# Mutating a nanobody against a metal-sulfur cluster assembly factor

The target is a metal-sulfur cluster assembly factor from Bacteria candidate phyla.

Target sequence: MEKKTKYNFGEKHLYYKILNRVLDPELGIGVADMGLIYDVKVDKKGFAHVVMTLTSMGCPLAPDIAADIDSIMRTTKGVKDVDIEVVWDPPWTPDKMKPEIKEMLFGC

Starting nanobody, numbered sequentially along the chain: QVQLQESGGGLVQAGGSLRLSCAASGQTSSGFPMGWFRQAPGKEREFVALILGLSGNTYYADSVQGRFTISRDNAETTVYLQMNSLKPEDTAVYYCAAYVRADGDSLGVYTYWGQGTQVTVSS

Modelled complex:
Amino acid sequence: MEKKTKYNFGEKHLYYKILNRVLDPELGIGVADMGLIYDVKVDKKGFAHVVMTLTSMGCPLAPDIAADIDSIMRTTKGVKDVDIEVVWDPPWTPDKMKPEIKEMLFGC
Amino acid sequence: QVQLQESGGGLVQAGGSLRLSCAASGQTSSGFPMGWFRQAPGKEREFVALILGLSGNTYYADSVQGRFTISRDNAETTVYLQMNSLKPEDTAVYYCAAYVRADGDSLGVYTYWGQGTQVTVSS
Repeated sequence: MEKKTKYNFGEKHLYYKILNRVLDPELGIGVADMGLIYDVKVDKKGFAHVVMTLTSMGCPLAPDIAADIDSIMRTTKGVKDVDIEVVWDPPWTPDKMKPEIKEMLFGC
Repeated sequence: QVQLQESGGGLVQAGGSLRLSCAASGQTSSGFPMGWFRQAPGKEREFVALILGLSGNTYYADSVQGRFTISRDNAETTVYLQMNSLKPEDTAVYYCAAYVRADGDSLGVYTYWGQGTQVTVSS
């Protein structure tokens, strides 16, 4: 019996493309392609909960990234309010990047 | 603590242009996202345009793409919406929004709204 993950987010997720409009400021890569978004859930009342991480705990631009994510989520139909949760477990690793992006940055 | 004041609304014929302005005052660190929403009578408020804080990237609703342009002044305290090729369907009250980080080290975001400016497009 395989373990189920706590989070469910990937390229087929409804919000993947729009979240990629928010760029990681150091690499200029979309936050979804970077693997920084762990989960997005929107309830029937339009309350969006975004679970994300950062490449390091000391990122000085974390509040600015969160504000950009908050604002872009509110552009989507059905989203009326947004809560951003930053988590450190599981920790981010380069393996969370979209494979094509990881290969481009680090080679085969 | 942030106050938003819209201006530039009015009556215009279809095919015409208007430019809306939204001035932010109070506590205004530069680099926060700002945008425009609109609400026509009997309809829900809908997204129009957004300019992101970090990159300055812009994003538009499909209904206005190619006709409307959002921009920001150099001080980043005033946002503009240039509306070209206006249609009667663009008639609405236009609201400015700002997404301002909470004070301190918090990752909280406060949403501030202006009081709105009327745009009326006649045929």

All structures and binding changes here are computed by modelling the interface, and none is measured.

1. The first mutant changes the nanobody's glycine 53 to asparagine, in CDR2, where the backbone hydrogen-bonds to the target's Asp68. Provided this mutation is present, the binder's hold on the target is predicted to loosen. The model finds no reliable placement for the mutant. Glycine allows backbone angles that other residues resist, and the loop may need that freedom to reach Asp68. The starting design remains the baseline.

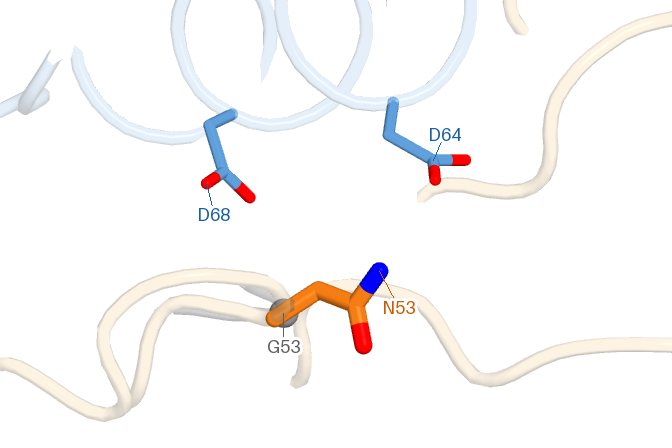
Glycine 53 to asparagine near the target's Asp64 and Asp68, with the old side chain in gray, the new one in orange and target residues in blue. In every panel, a dashed line is a polar contact in that particular model; a bond that most other predictions lack is treated as absent in the text.

2. This mutant changes threonine 58 to tryptophan and leucine 107 to valine. Thr58 in CDR2 only grazes the target's Arg21, while Leu107 in CDR3 lies against its Ala62, Pro63 and Val86. The pair seems to enhance predicted affinity. Trp58 still only grazes Arg21, but Val107 now meets Ile84 and Val86 on a target strand. A side chain that branches close to the backbone may suit this nonpolar patch, though neither mutation is tested alone. Both enter the baseline.

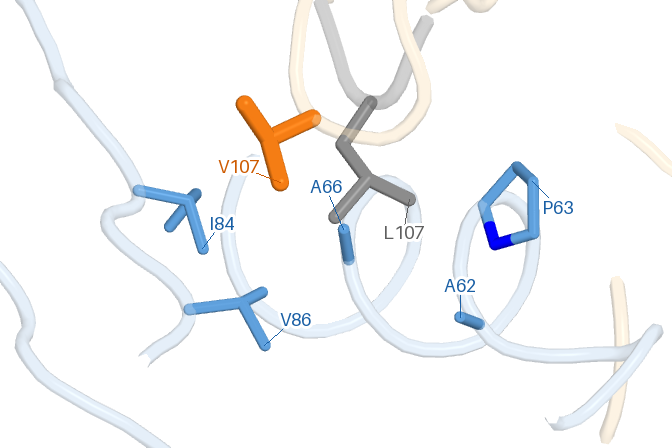
Leucine 107 to valine, with the target's Ala62, Pro63, Ile84 and Val86.

3. In CDR2, leucine 52 and leucine 54 both change to phenylalanine. Leu52 touches the target's Val22 and Asp68. Leu54 rests against its Pro25, Asp64 and Ile65 and makes a backbone hydrogen bond to Asp68. For this variant, the modelled strength of binding shrinks sharply. The old contacts survive, with Phe52 also reaching Arg21 and Ile72, and Phe54 reaching Leu61. More contact need not mean a better fit, and the rigid rings may crowd spaces that leucine fills comfortably. The baseline stays.

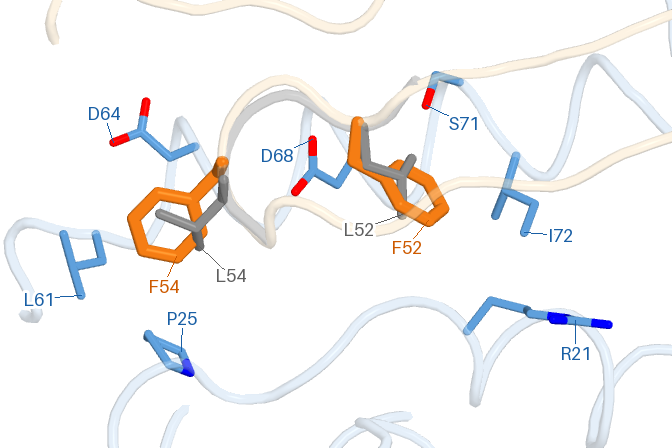
Leucines 52 and 54 to phenylalanine, with target residues including Arg21, Pro25, Leu61 and Asp68.

4. Next come leucine 52 to arginine and leucine 54 to isoleucine, replacing the residues that flank the target's Asp68 and touch its Val22 and Ile65. With these mutations present, the binder's hold is expected to loosen greatly. No dependable complex emerges. Arginine could in principle pair with aspartate, but it may be too long and polar for this spot, and isoleucine's different branching could disturb the loop. Both are dropped.

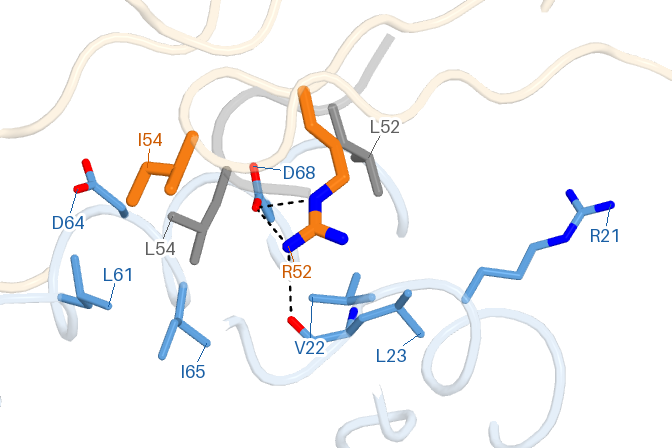
Leucine 52 to arginine and leucine 54 to isoleucine, near the target's Val22, Ile65 and Asp68.

5. This mutant changes tyrosine 59 to phenylalanine in CDR2, where the ring contacts the target's Ile18, Arg21, Ile72 and Thr75. Removing the hydroxyl seems to diminish predicted affinity severely. Phe59 keeps Arg21 and Ile72 but loses Ile18 and Thr75. The site may need the longer reach or the polar tip of tyrosine, which stays in the baseline.

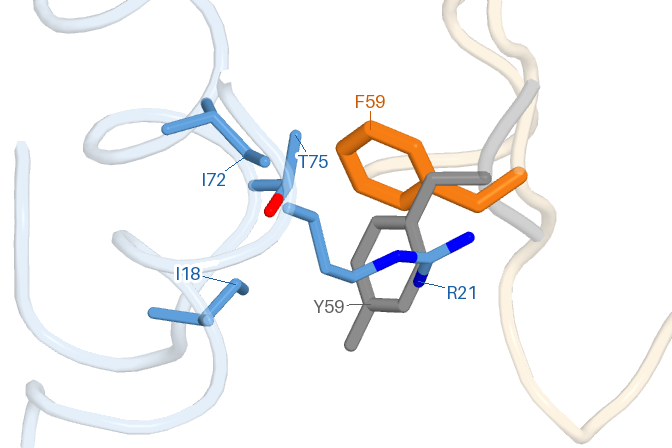
Tyrosine 59 to phenylalanine, among the target's Ile18, Arg21, Ile72 and Thr75.

6. Now tyrosine 59 changes to tryptophan, facing the same target residues, Ile18, Arg21, Ile72 and Thr75. For the tryptophan variant, the computed strength of binding persists at about the same level. Trp59 keeps all these contacts and hydrogen-bonds to Thr75, while the binder's Asn57 and the backbone of its Trp58 gain hydrogen bonds to Arg21. A large ring carrying a polar group appears to suit the site, but the added bonds bring no clear advantage, so the baseline keeps tyrosine.

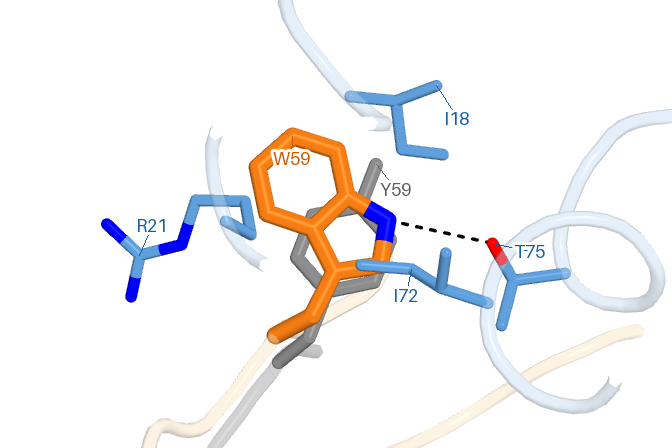
Tyrosine 59 to tryptophan, among the target's Ile18, Arg21, Ile72 and Thr75.

7. In CDR1, proline 33 changes to leucine. The proline sits against Ala67, Asp68 and Ser71 on a target helix. Provided leucine is present, the binder's hold is predicted to loosen drastically. The model cannot settle on a bound arrangement. Proline is compact and stiffens the backbone, and either property could matter so close to the helix. Pro33 is retained.

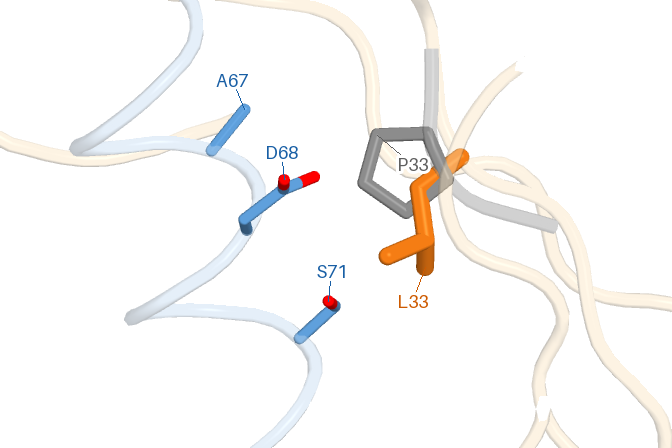
Proline 33 to leucine, overlaid on the baseline pose beside the target's Ala67, Asp68 and Ser71.

8. In CDR3, serine 106 changes to threonine. The serine only brushes the target's Pro63. This mutation seems to diminish modelled affinity. Thr106 makes glancing contact with Ala62 as well as Pro63, which does little to explain the loss. The baseline keeps serine.

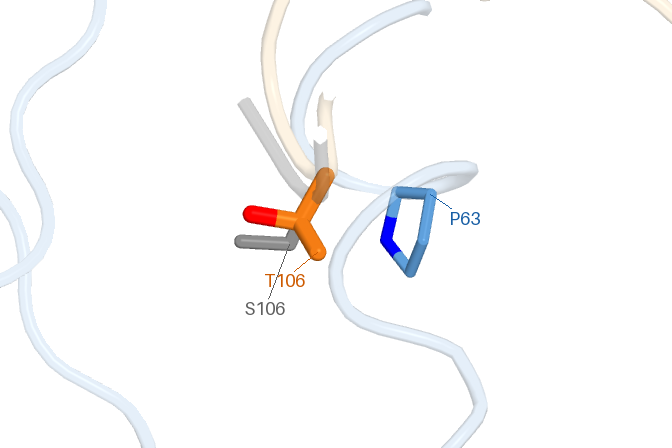
Serine 106 to threonine, beside the target's Pro63.

9. This mutant combines proline 33 to asparagine, serine 55 to asparagine and valine 107 to threonine. On the target, Pro33 touches Ala67, Asp68 and Ser71, Ser55 touches Leu23, and Val107 touches Ile84 and Val86. For this variant, the predicted strength of binding shrinks. The nanobody shifts, none of the new residues keeps a stable contact, and its Gly53 and Leu54 lose their backbone bonds to Asp68. Polar groups probably sit poorly where nonpolar ones made contact, although no single mutation can be blamed. None is kept.

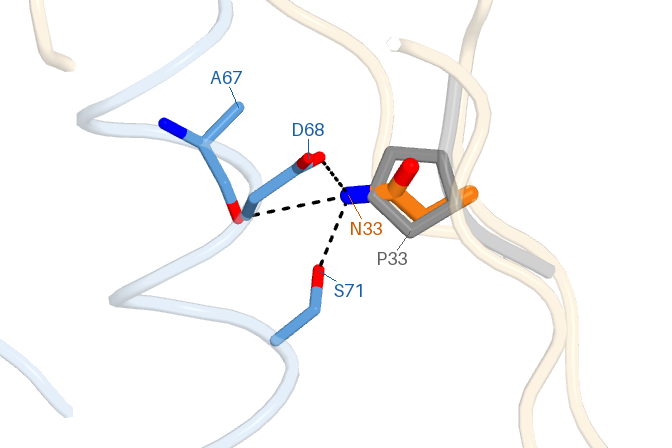
Proline 33 to asparagine, with the target's Ala67, Asp68 and Ser71.

10. Here proline 33 changes to phenylalanine and serine 106 to glycine. Pro33 lies against the target's Ala67, Asp68 and Ser71, and Ser106 skims its Pro63. With both mutations present, the binder's hold is expected to loosen severely. The model gives no trustworthy complex. A bulky ring may not fit against the helix, consistent with the leucine result, and glycine may make CDR3 too flexible. The baseline is unchanged.

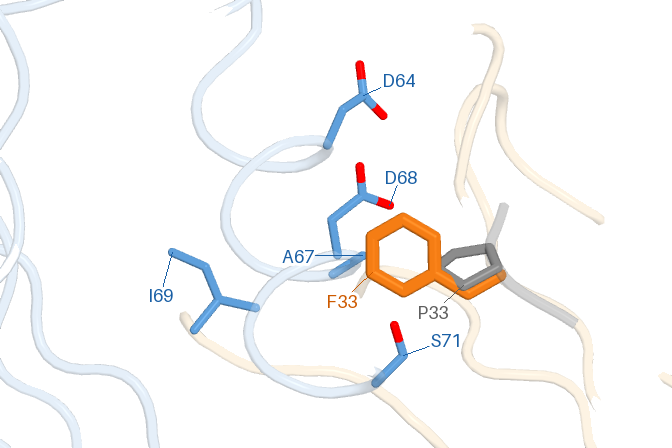
Proline 33 to phenylalanine, overlaid on the baseline pose near the target's Ala67, Asp68 and Ser71.

11. This mutant pairs leucine 54 to phenylalanine with serine 106 to aspartate. Leu54 contacts the target's Pro25, Asp64 and Ile65 and bonds to Asp68 through its backbone, while Ser106 lightly meets Pro63. The combination seems to diminish computed affinity greatly. Its placement on the target is uncertain. The ring may crowd the CDR2 site, or the new negative charge may be unwelcome near a helix already rich in aspartate. Neither mutation is carried forward.

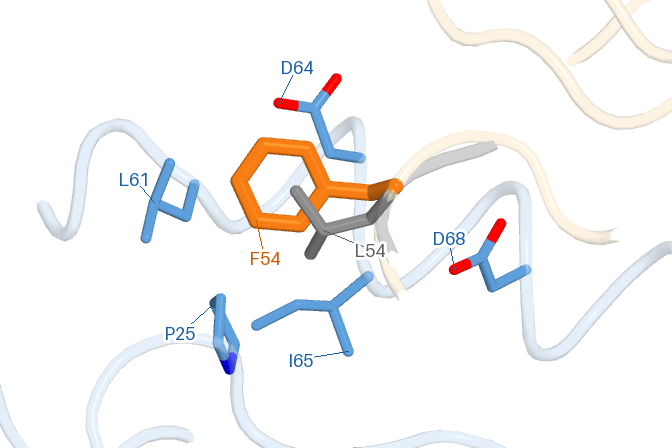
Leucine 54 to phenylalanine, with the target's Pro25, Leu61, Asp64, Ile65 and Asp68.

12. The mutations here are leucine 50 to tyrosine, tyrosine 59 to leucine and valine 109 to isoleucine. On the target, Leu50 touches Ser71, Ile72 and Thr75, Tyr59 spans Ile18, Arg21, Ile72 and Thr75, and Val109 meets Ala67 and Asp70. For this variant, the predicted strength of binding shrinks steeply. No convincing bound structure appears. Leu59 lacks the reach and polar group shared by tyrosine and tryptophan, and the larger residues at 50 and 109 may press on the helix. The baseline stands.

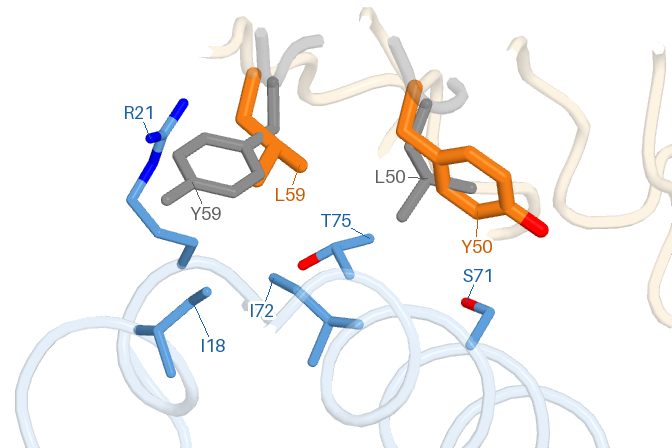
Leucine 50 to tyrosine and tyrosine 59 to leucine, near the target's Arg21, Ser71, Ile72 and Thr75.

13. This mutant changes leucine 52 to glutamate and leucine 54 to lysine, replacing contacts with the target's Val22, Pro25, Asp64, Ile65 and Asp68. Provided both charges are present, the binder's hold is predicted to loosen greatly. The model cannot place the nanobody with any certainty. Burying charges against nonpolar residues is costly, and Glu52 may also be repelled by Asp68. Both leucines stay.

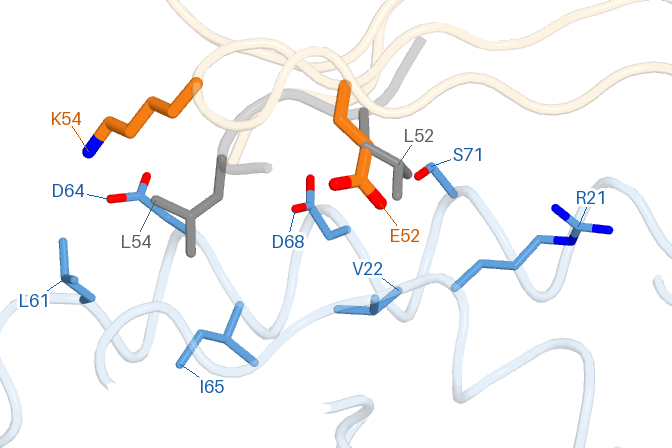
Leucine 52 to glutamate and leucine 54 to lysine, overlaid on the baseline pose near the target's Val22, Asp64, Ile65 and Asp68.

14. In CDR3, tyrosine 99 changes to phenylalanine. The tyrosine lies against Ser71 and Arg74 on the target helix. Removing the hydroxyl seems to enhance predicted affinity greatly. Phe99 touches the same residues, so the contacts alone do not explain the gain. Possibly the hydroxyl was shielded from water without finding a good partner. The same substitution thus has opposite predicted effects at positions 59 and 99. Phe99 joins the baseline.

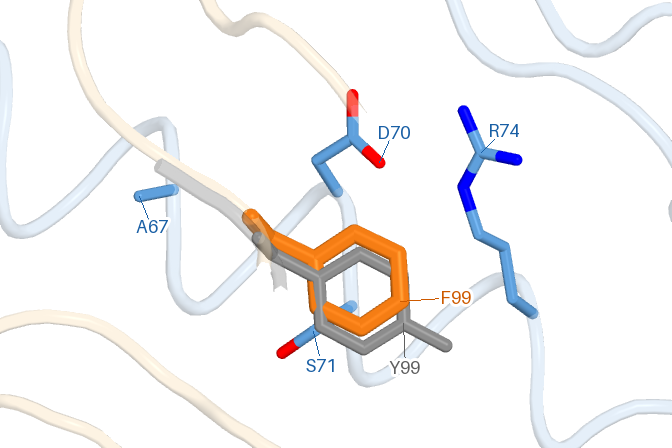
Tyrosine 99 to phenylalanine, beside the target's Ala67, Asp70, Ser71 and Arg74.

15. This mutant changes phenylalanine 99 to tryptophan, aspartate 103 to glycine and valine 107 to isoleucine, all in CDR3. Phe99 touches the target's Ser71 and Arg74, Asp103 has no lasting contact, and Val107 now touches Val86. For this variant, the modelled strength of binding grows. Trp99 extends to Ala67 and Asp70 and hydrogen-bonds to the latter, Ile107 adds Ala66, and Gly103 remains out of contact. Elsewhere in the binder, Leu54 gains packing against Asp68, while Arg101 loses packing against Asp64 and Val109 against Asp70. Broader coverage of the helix, with a well-placed ring NH, could explain the gain, as could having less negative charge near an acidic surface. The mutations are not tested separately, and all enter the baseline.

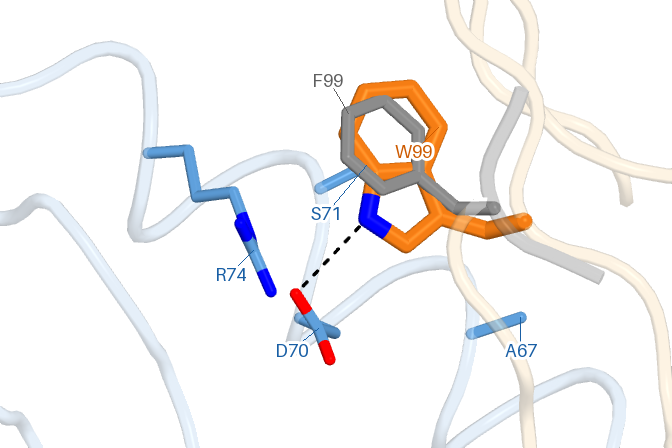
Phenylalanine 99 to tryptophan, beside the target's Ala67, Asp70, Ser71 and Arg74.

16. At the start of CDR2, leucine 50 changes to proline. The leucine rests against the target's Ser71, Ile72 and Thr75. With proline present, the binder's hold is expected to loosen drastically. The model offers no credible binding geometry. Proline has a shorter reach and no backbone NH, so it may both leave a gap and distort the strand supporting CDR2. Leu50 is retained.

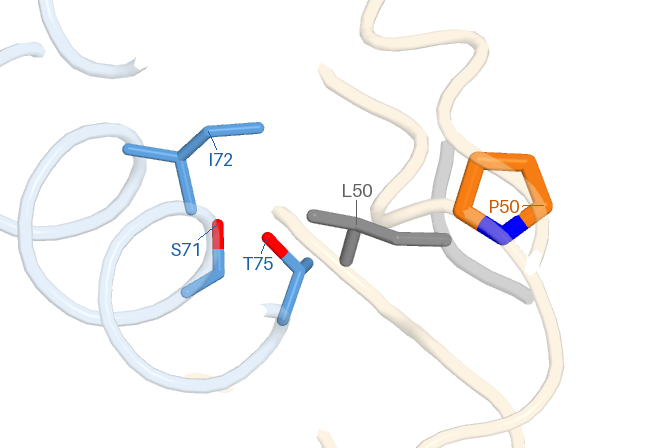
Leucine 50 to proline, overlaid on the baseline pose beside the target's Ser71, Ile72 and Thr75.

17. This mutant changes leucine 52 to phenylalanine on its own, where leucine touches the target's Val22 and Asp68. The mutation seems to diminish computed affinity sharply. Phe52 again adds Arg21 and Ile72, and the binder's Arg101 regains packing against Asp64. However, its Leu50 loses Thr75 and its Leu54 no longer packs against Asp68. The ring probably wedges its neighbors away from the helix. In this baseline, Phe52 is enough for a large predicted loss without Phe54, and it is not kept.

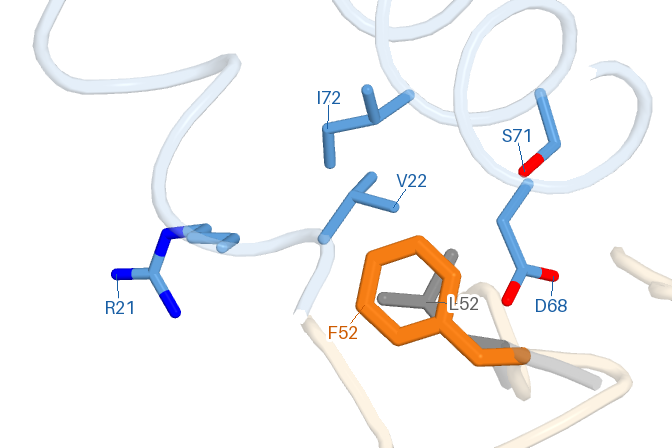
Leucine 52 to phenylalanine, with the target's Arg21, Val22, Asp68, Ser71 and Ile72.

The best design is mutant 15, which differs from the start by threonine 58 to tryptophan, tyrosine 99 to tryptophan, aspartate 103 to glycine and leucine 107 to isoleucine. It is predicted to bind far better than the starting nanobody, and its interface is modelled with confidence.

Final sequence: QVQLQESGGGLVQAGGSLRLSCAASGQTSSGFPMGWFRQAPGKEREFVALILGLSGNWYYADSVQGRFTISRDNAETTVYLQMNSLKPEDTAVYYCAAWVRAGGDSIGVYTYWGQGTQVTVSS

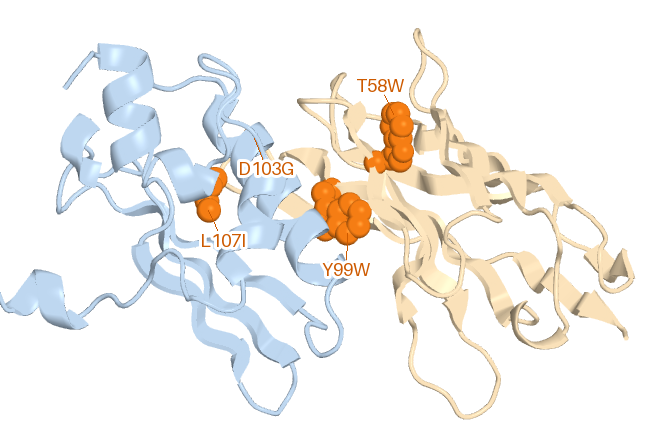
The whole final complex, with the target in pale blue, the binder in pale orange and side chains that differ from the start as orange spheres.

The predictions favor a binder that fits closely along the target helix from Pro63 to Thr75. On the binder, that means compact Pro33, flexible Gly53 and leucines at 50, 52 and 54, with the backbone of residues 53 and 54 bonding to the target's Asp68. Position 59, facing the target's Arg21, does best with a large ring bearing a polar group, either tyrosine or tryptophan. The modelled interface also uses salt bridges from the binder's Arg101 and Glu44 to the target's Asp64 and Lys80, its Phe47 against Thr75, and a hydrogen bond from its Thr111 to Arg74, though none of these binder residues is varied.

The clearest predicted gain lies at binder position 99, where phenylalanine is preferred to tyrosine and tryptophan, bonding to the target's Asp70, features in the best combination. Valine or isoleucine at 107 accompanies gains and supplies a branched, nonpolar contact with the target's Val86. The predictions argue against replacing Pro33, Gly53 or Ser106 with the residues tried, putting proline at 50, shortening the side chain at 59, or introducing rings or charges at 52 and 54, even when a larger residue touches more of the target.